Mutational analysis of an antibody Fv against a PepSY domain-containing protein

The target is a PepSY domain-containing protein from Alphaproteobacteria: MLAADEHDDVLKAIKRGELMSYAKIKRIAESKLNGVVVGQQLRRTNRGWQYDLRIRRKDGKVLVAIVDARTGRIVATR

Starting Fv, with heavy (HC) and light (LC) chains each numbered sequentially: VH: EVQLVESGGGLVQPKGSLKLSCAASGFTFSSYLMNWVRQAPGKGLEWVARIRRKSRNYVTYYADSVKDRFTISRDDSQSMLYLQMNNLKTEDTAMYYCVRDGHDYWGQGTSVTVSS VL: DIQMTQSPASLSASVGETVTITCRASGNAYQFIAWFQQKQGKSPQLLVYNANTLKDGVPSRFSGSGSGTQYSLKINSLQPEDFGSYYCQHTGSRSSTFGGGTKLEIK

The predicted pose of the binder on its target:
Amino acid sequence: MLAADEHDDVLKAIKRGELMSYAKIKRIAESKLNGVVVGQQLRRTNRGWQYDLRIRRKDGKVLVAIVDARTGRIVATR
Amino acid sequence: EVQLVESGGGLVQPKGSLKLSCAASGFTFSSYLMNWVRQAPGKGLEWVARIRRKSRNYVTYYADSVKDRFTISRDDSQSMLYLQMNNLKTEDTAMYYCVRDGHDYWGQGTSVTVSS
Amino acid sequence: DIQMTQSPASLSASVGETVTITCRASGNAYQFIAWFQQKQGKSPQLLVYNANTLKDGVPSRFSGSGSGTQYSLKINSLQPEDFGSYYCQHTGSRSSTFGGGTKLEIK
């Protein structure tokens, strides 16, 4: 999701209130999962925008949290 | 493997013209926005231009320093990216890189020298 | 257009040290920040994209962080192959902007 081709779509989504700020998403996920975000990827899905967050936990293991980008709700972890 | 190979650089006089080419292979070229980035000798990186894919109507954007002098274009059937450079100035002297959107693949560059 | 102010311009460090390079954006960059390494005579190589996502194959001693207008690249336990130039980049909808670069030299 580094591509400039998607920037307009993301900025429009922000202006429409379809995305929570990344800073807020990060704080929510780090608090709930007791870890540090070490990577992120924003994806558009049929249900809206989602973040795939790579989170390093205190034990050194990395998990992927799927987070609803509008609400900050953690939808899944794996 | 993704490959980007630039060509067409050389020595040219001020106010002259030059057309750079970039041959792309190893990926679906027509699905990607493409960029030109340059680096003057001993200097940092400077983005020059980009062209969107067909589904985005091939919209182009330019750095202010090259606007109205440079034209980026593409030929999706041949997987080619181009940069037409007109009214060249000495400050256009640089290595020119062909760069795929996402900036994850860069060519090796083609050198342009603008000198009297 | 968002301008990127990168610091420091040059940095000397020893193998095994940890260093941090910083970029400040003139406006909210929305995590559209990448970091590149460039060895002398070579093309730049992507290290980090989306501010904090390592490109596949990049050693885990590299990490990116930040949000809003402040972004950083951290290199833990420097190795001899880490010396070279580093650039941050913001990609907007109409243009891209590189920071001025940081030359990382061995002490």

All structures and effects on binding described here are computed predictions, not measurements.

1. The first variant combines HC Leu33→Lys with LC Phe32→His and ranks worse than the starting design, which remains the template. Originally, HC Leu33 rests against target Ala4 and Asp5, and LC Phe32 against target His7 and Val10. Exchanging these hydrophobic side chains for polar ones may weaken the packing, but the variant cannot be placed reliably on the target, and neither mutation can be singled out.

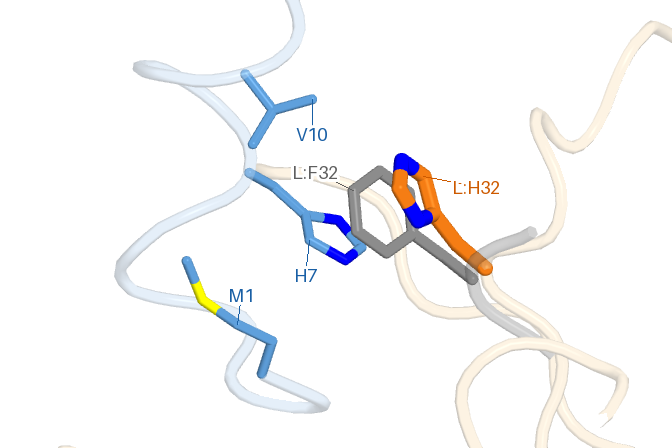
LC Phe32→His, overlaid on the earlier design's pose, with the old side chain gray, the new one orange and target Met1, His7 and Val10 blue. Dashes in these pictures mark polar contacts in a single prediction; a bond that most other predictions lack is treated as absent in the text.

2. With HC Gly102→Ala and LC Tyr30→Glu, the design is predicted to bind far better, and both mutations enter the template. In CDR-L1, Glu30 keeps the tyrosine's contacts with target Leu11 and Ile14, reaches Ser21 and hydrogen-bonds to the Tyr22 backbone, a natural partner for a carboxylate. In CDR-H3, Gly102 only grazes target Ala3, whereas alanine lightly touches Met1, Leu2, Ala4 and His7. The pose also shifts, so the gain cannot be assigned to one change.

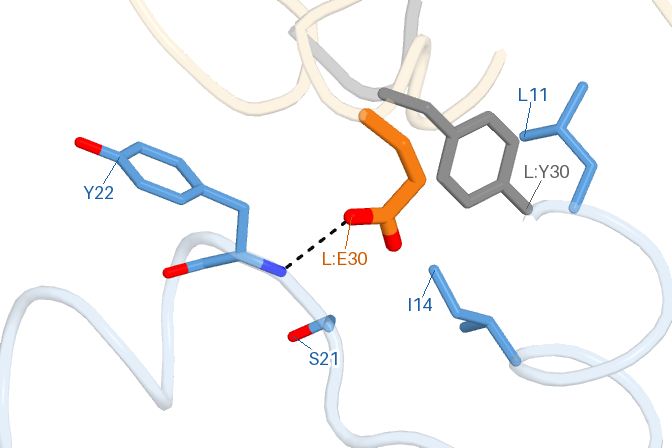
LC Tyr30→Glu with target Leu11, Ile14, Ser21 and Tyr22.

3. LC Thr91→Ile leaves the ranking essentially unchanged and is not kept. This CDR-L3 threonine only brushes target Ala4, His7 and Leu11, while isoleucine packs against His7. The added nonpolar contact appears to bring little on this template.

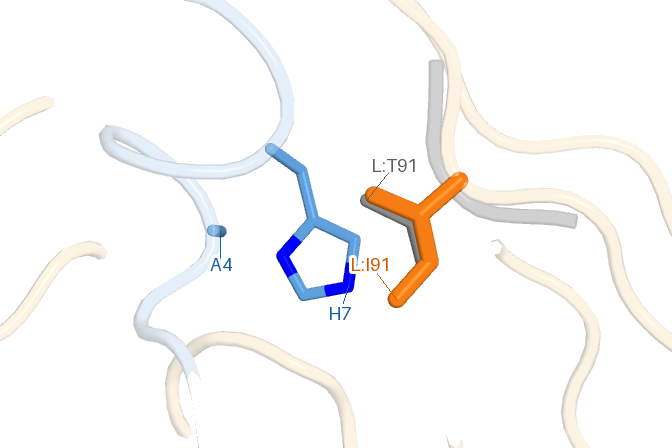
LC Thr91→Ile with target Ala4 and His7.

4. HC Asp104→His is predicted to impair binding severely and is discarded. Both side chains lie against target Met1, so the local contacts do not explain the drop, although HC Leu33 loses target Ala4 and LC Gln31 loses target Gln40. The negative charge or small size of aspartate may matter at this CDR-H3 position.

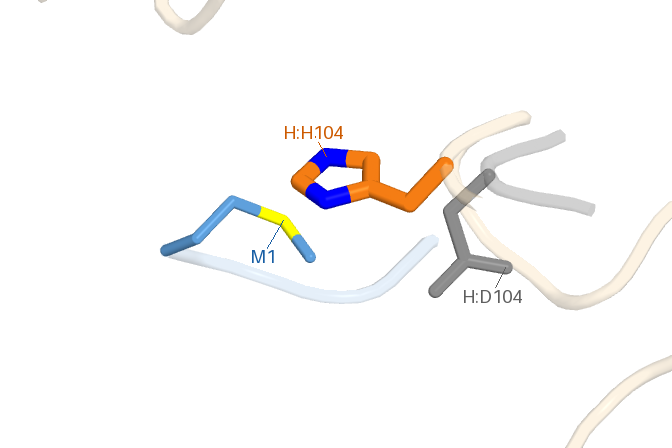
HC Asp104→His with target Met1.

5. The framework mutation LC Tyr49→Arg ranks far lower than the template. Tyrosine packs against target Met1, whereas arginine finds no stable partner, and HC Asp104 and LC Leu46 lose Met1 as well. The aromatic ring probably holds the methionine in a shared pocket that a flexible, charged side chain cannot maintain.

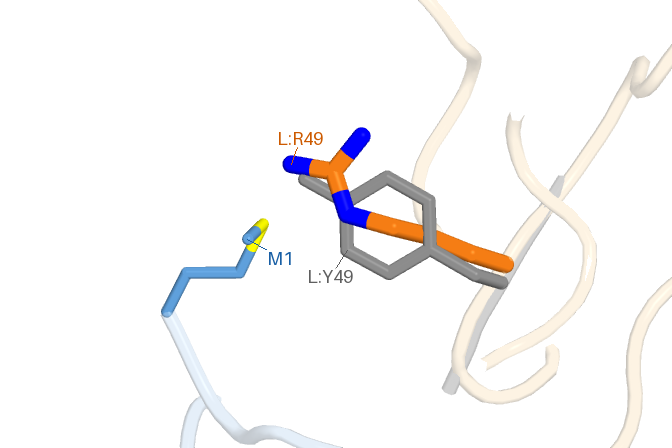
LC Tyr49→Arg with target Met1.

6. LC Gln31→Asn also comes out far behind in the prediction. Glutamine in CDR-L1 touches both target Tyr22 and Gln40, but asparagine retains only Tyr22. Since the amide is conserved, the likely deficit is reach: the side chain is one methylene shorter.

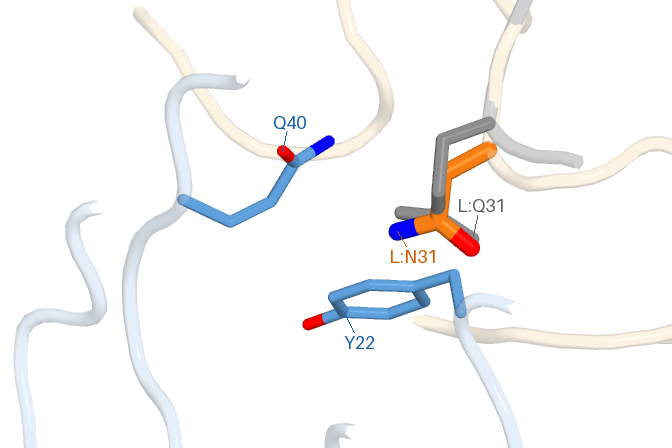
LC Gln31→Asn with target Tyr22 and Gln40.

7. The LC Phe32→Ala variant is predicted to bind much worse. In the template, the phenyl ring lies against His7, Val10 and Leu11 on a target helix. With alanine no dependable pose emerges, suggesting that the ring is a hydrophobic anchor for which a methyl group cannot substitute.

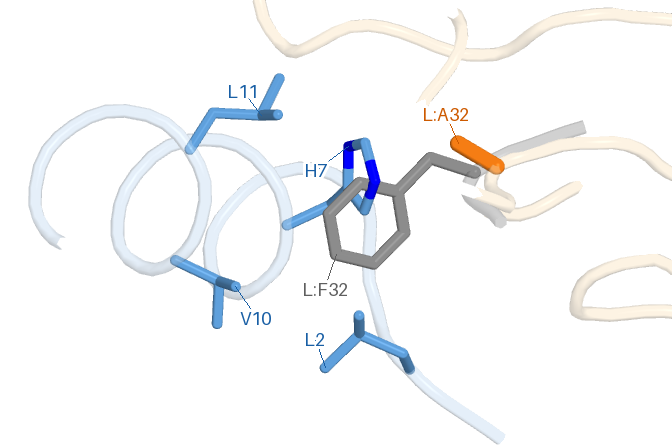
LC Phe32→Ala with target Leu2, His7, Val10 and Leu11.

8. Together, HC Asp101→Glu and HC Asp104→Asn rank far worse, and neither is retained. Asp101 packs against target Ala3 and hydrogen-bonds to the Ala4 backbone, while the longer glutamate merely skims Ala4. At HC position 104, the contact with target Met1 becomes marginal. Both substitutions are conservative, so CDR-H3 seems sensitive to exact length or charge, though their effects cannot be separated.

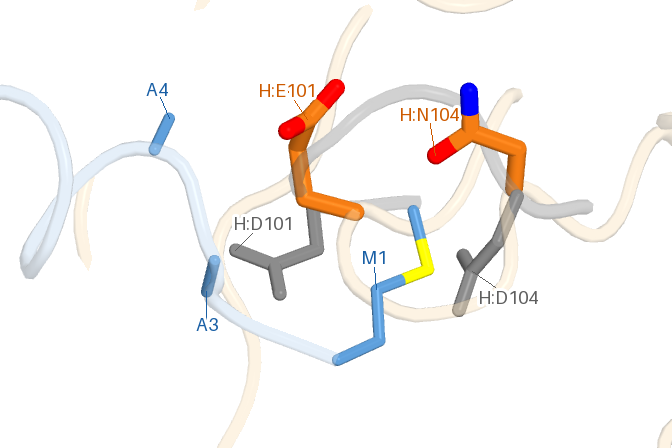
HC Asp101→Glu and HC Asp104→Asn with target Met1, Ala3 and Ala4.

9. LC Asn50→Gln is predicted to improve binding and joins the template. This CDR-L2 residue keeps the hydrogen bond from its own backbone to target Gln40, and now also packs against target Leu2 and hydrogen-bonds to that residue's backbone. The extra methylene plausibly brings the amide within range of the target's N-terminal segment.

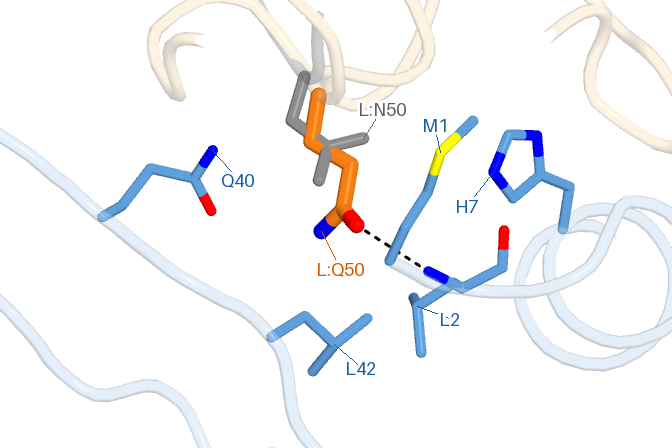
LC Asn50→Gln with target Met1, Leu2, His7, Gln40 and Leu42.

10. The CDR-H2 pair HC Arg52→Lys and HC Arg56→Tyr ranks lower than the new template. Arg52 forms salt bridges with target Asp5 and Asp8, of which lysine keeps only Asp8. Tyr56 still touches target Asp5 but lacks the arginine's salt bridge to Asp9. Reduced charge pairing with this acidic helix face is the likely cost, with each mutation's share unknown.

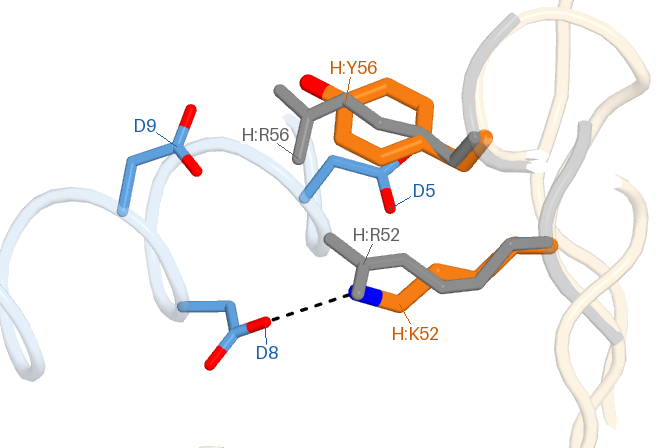
HC Arg52→Lys and HC Arg56→Tyr with target Asp5, Asp8 and Asp9.

11. For LC Glu30→Phe, predicted binding is much worse. Phenylalanine still covers target Leu11 and Ile14 but gives up the Ser21 contact and the hydrogen bond to the Tyr22 backbone. The site apparently needs a polar tip as well as nonpolar packing, which suggests that Glu30 contributed to the gain in variant 2.

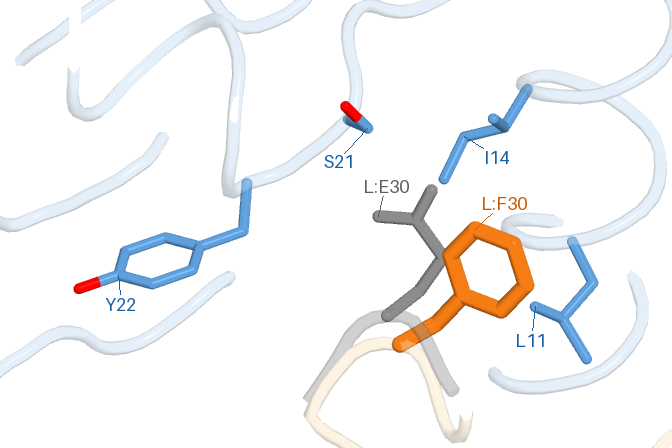
LC Glu30→Phe with target Leu11, Ile14, Ser21 and Tyr22.

12. LC Thr91→Ile, now on the template containing LC Gln50, ranks better and is carried forward. Isoleucine again replaces glancing contacts with packing against target His7. This time LC Phe32 also gains target Leu2, while HC Ala102 loses target Ala4. The contrast with variant 3 may mean that isoleucine helps once Gln50 holds Leu2 nearby.

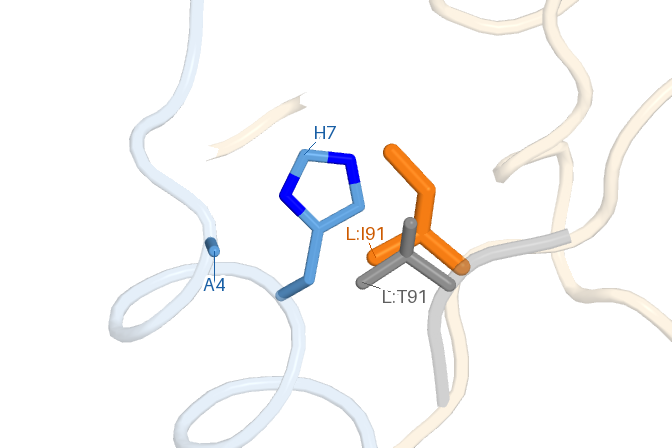
LC Thr91→Ile with target Ala4 and His7.

13. LC Ile91→Ala comes out behind in the prediction. Alanine scarcely reaches target His7, and target Leu2 loses both its contact with LC Phe32 and its hydrogen bond with LC Gln50. The bulk of isoleucine thus seems to support the neighboring interactions too.

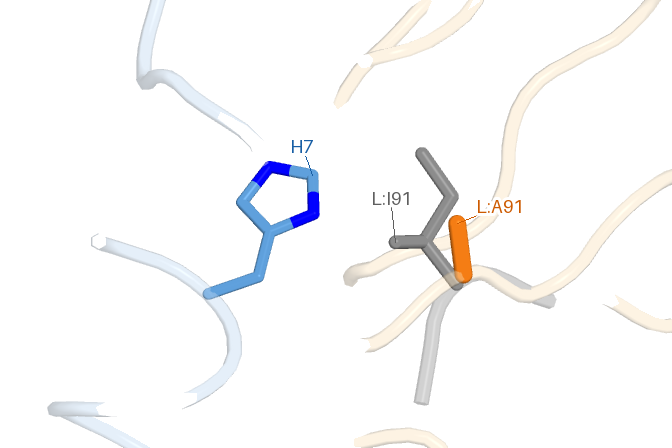
LC Ile91→Ala with target His7.

14. Combining HC Ala102→Ser with LC Phe32→Trp is predicted to impair binding greatly. Serine turns light contacts into hydrogen bonds with the backbone of target Leu2 and Ala4. Tryptophan keeps target Leu2 and His7 but loses Val10 and Leu11, while LC Glu30 loses target Ile14 and its packing against Ser21. The larger ring may fit poorly, although serine could also be responsible.

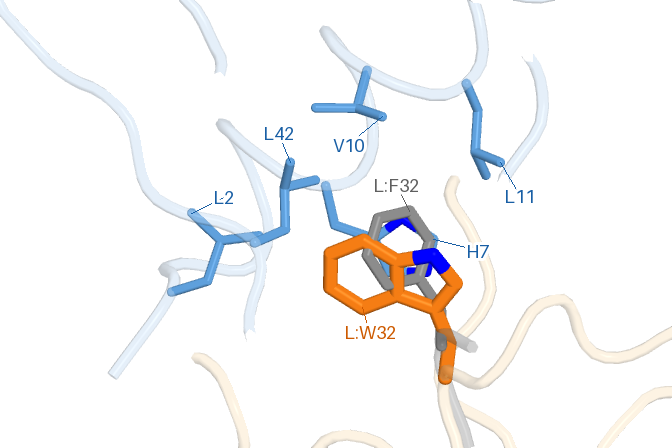
LC Phe32→Trp with target Leu2, His7, Val10, Leu11 and Leu42.

15. Repeated on the template containing LC Ile91, LC Glu30→Phe again ranks far lower. Here glutamate hydrogen-bonds to target Ser21 as well as the Tyr22 backbone, and packs against Leu11 and Ile14. Phenylalanine retains only Leu11. New hydrogen bonds from LC Asn52 and Thr53 to the target Gln40 backbone evidently do not compensate.

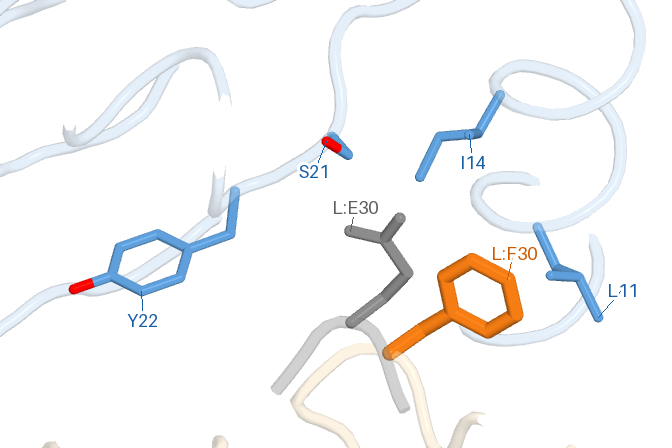
LC Glu30→Phe with target Leu11, Ile14, Ser21 and Tyr22.

16. The variant carrying HC Asp101→Gly and LC Gly92→Met is predicted to bind far worse. Methionine in CDR-L3 packs against target Leu11, which Gly92 hardly touches. However, removing the HC Asp101 side chain forfeits the target Ala3 contact and the hydrogen bond to the Ala4 backbone, and LC Phe32 and Gln50 loosen their hold on target Leu2. Either the missing aspartate or crowding by methionine could account for the result.

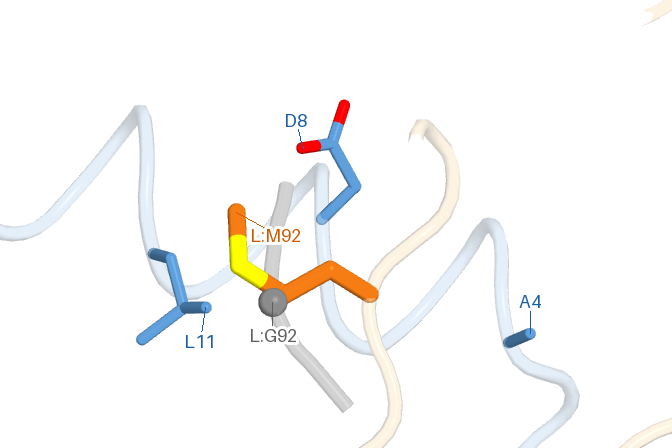
LC Gly92→Met with target Ala4, Asp8 and Leu11.

17. LC Gln50→Val ranks much worse, and the template stands. The hydrogen bond to target Gln40 survives because it uses the binder's backbone, but both the packing and the hydrogen bond with target Leu2 disappear. Valine is short and has no amide, and like asparagine it appears unable to reach Leu2.

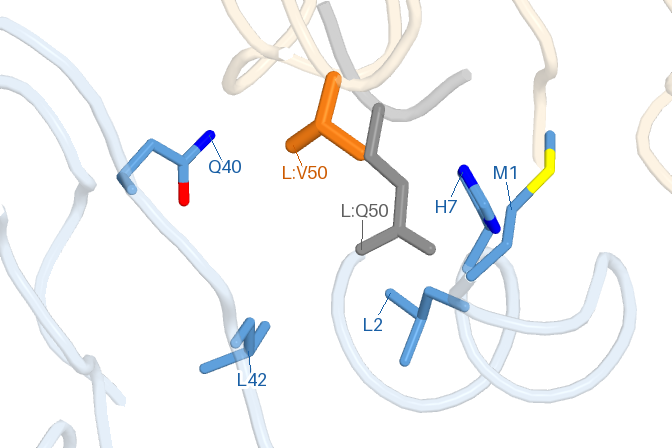
LC Gln50→Val with target Met1, Leu2, His7, Gln40 and Leu42.

The best design overall is variant 12, which carries HC Gly102→Ala, LC Tyr30→Glu, LC Asn50→Gln and LC Thr91→Ile. It has a confidently modelled interface and is predicted to bind far better than the starting Fv.

Final sequence: VH: EVQLVESGGGLVQPKGSLKLSCAASGFTFSSYLMNWVRQAPGKGLEWVARIRRKSRNYVTYYADSVKDRFTISRDDSQSMLYLQMNNLKTEDTAMYYCVRDAHDYWGQGTSVTVSS VL: DIQMTQSPASLSASVGETVTITCRASGNAEQFIAWFQQKQGKSPQLLVYQANTLKDGVPSRFSGSGSGTQYSLKINSLQPEDFGSYYCQHIGSRSSTFGGGTKLEIK

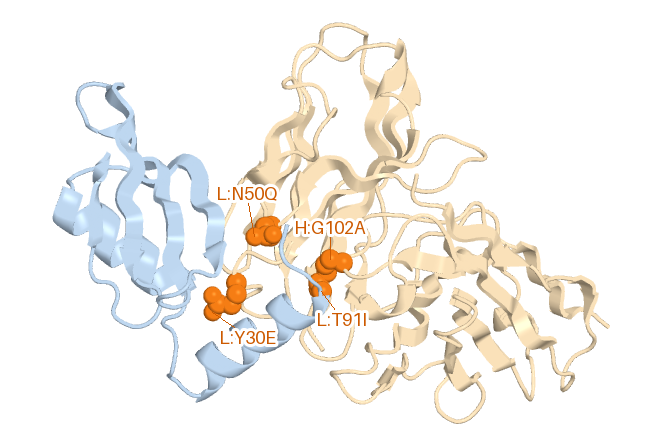
The final complex, with the target pale blue, the binder pale orange and side chains that differ from the start as orange spheres.

The predictions favor a binder that holds the target's N-terminal segment and the helix after it. Target Met1 is best met by aromatic LC Tyr49 and HC Asp104, and target Leu2 by the long amide of LC Gln50. Against target His7, Val10 and Leu11, the preferred residue is LC Phe32, with the bulky aliphatic LC Ile91 also on His7. LC Glu30 suits the boundary between nonpolar target Leu11 and Ile14 and the hydrogen-bonding groups of Ser21 and Tyr22, while LC Gln31 has the length to span target Tyr22 and Gln40. Evidence from paired mutations also favors HC Asp101 at the target Ala4 backbone, and CDR-H2 arginines opposite target Asp5, Asp8 and Asp9.

The predictions disfavor shorter side chains at LC positions 31, 32, 50 and 91, phenylalanine at LC 30, arginine at LC 49 and replacement of the CDR-H3 aspartates. Even conservative exchanges can be costly, and a new contact offers little when established ones are lost with it.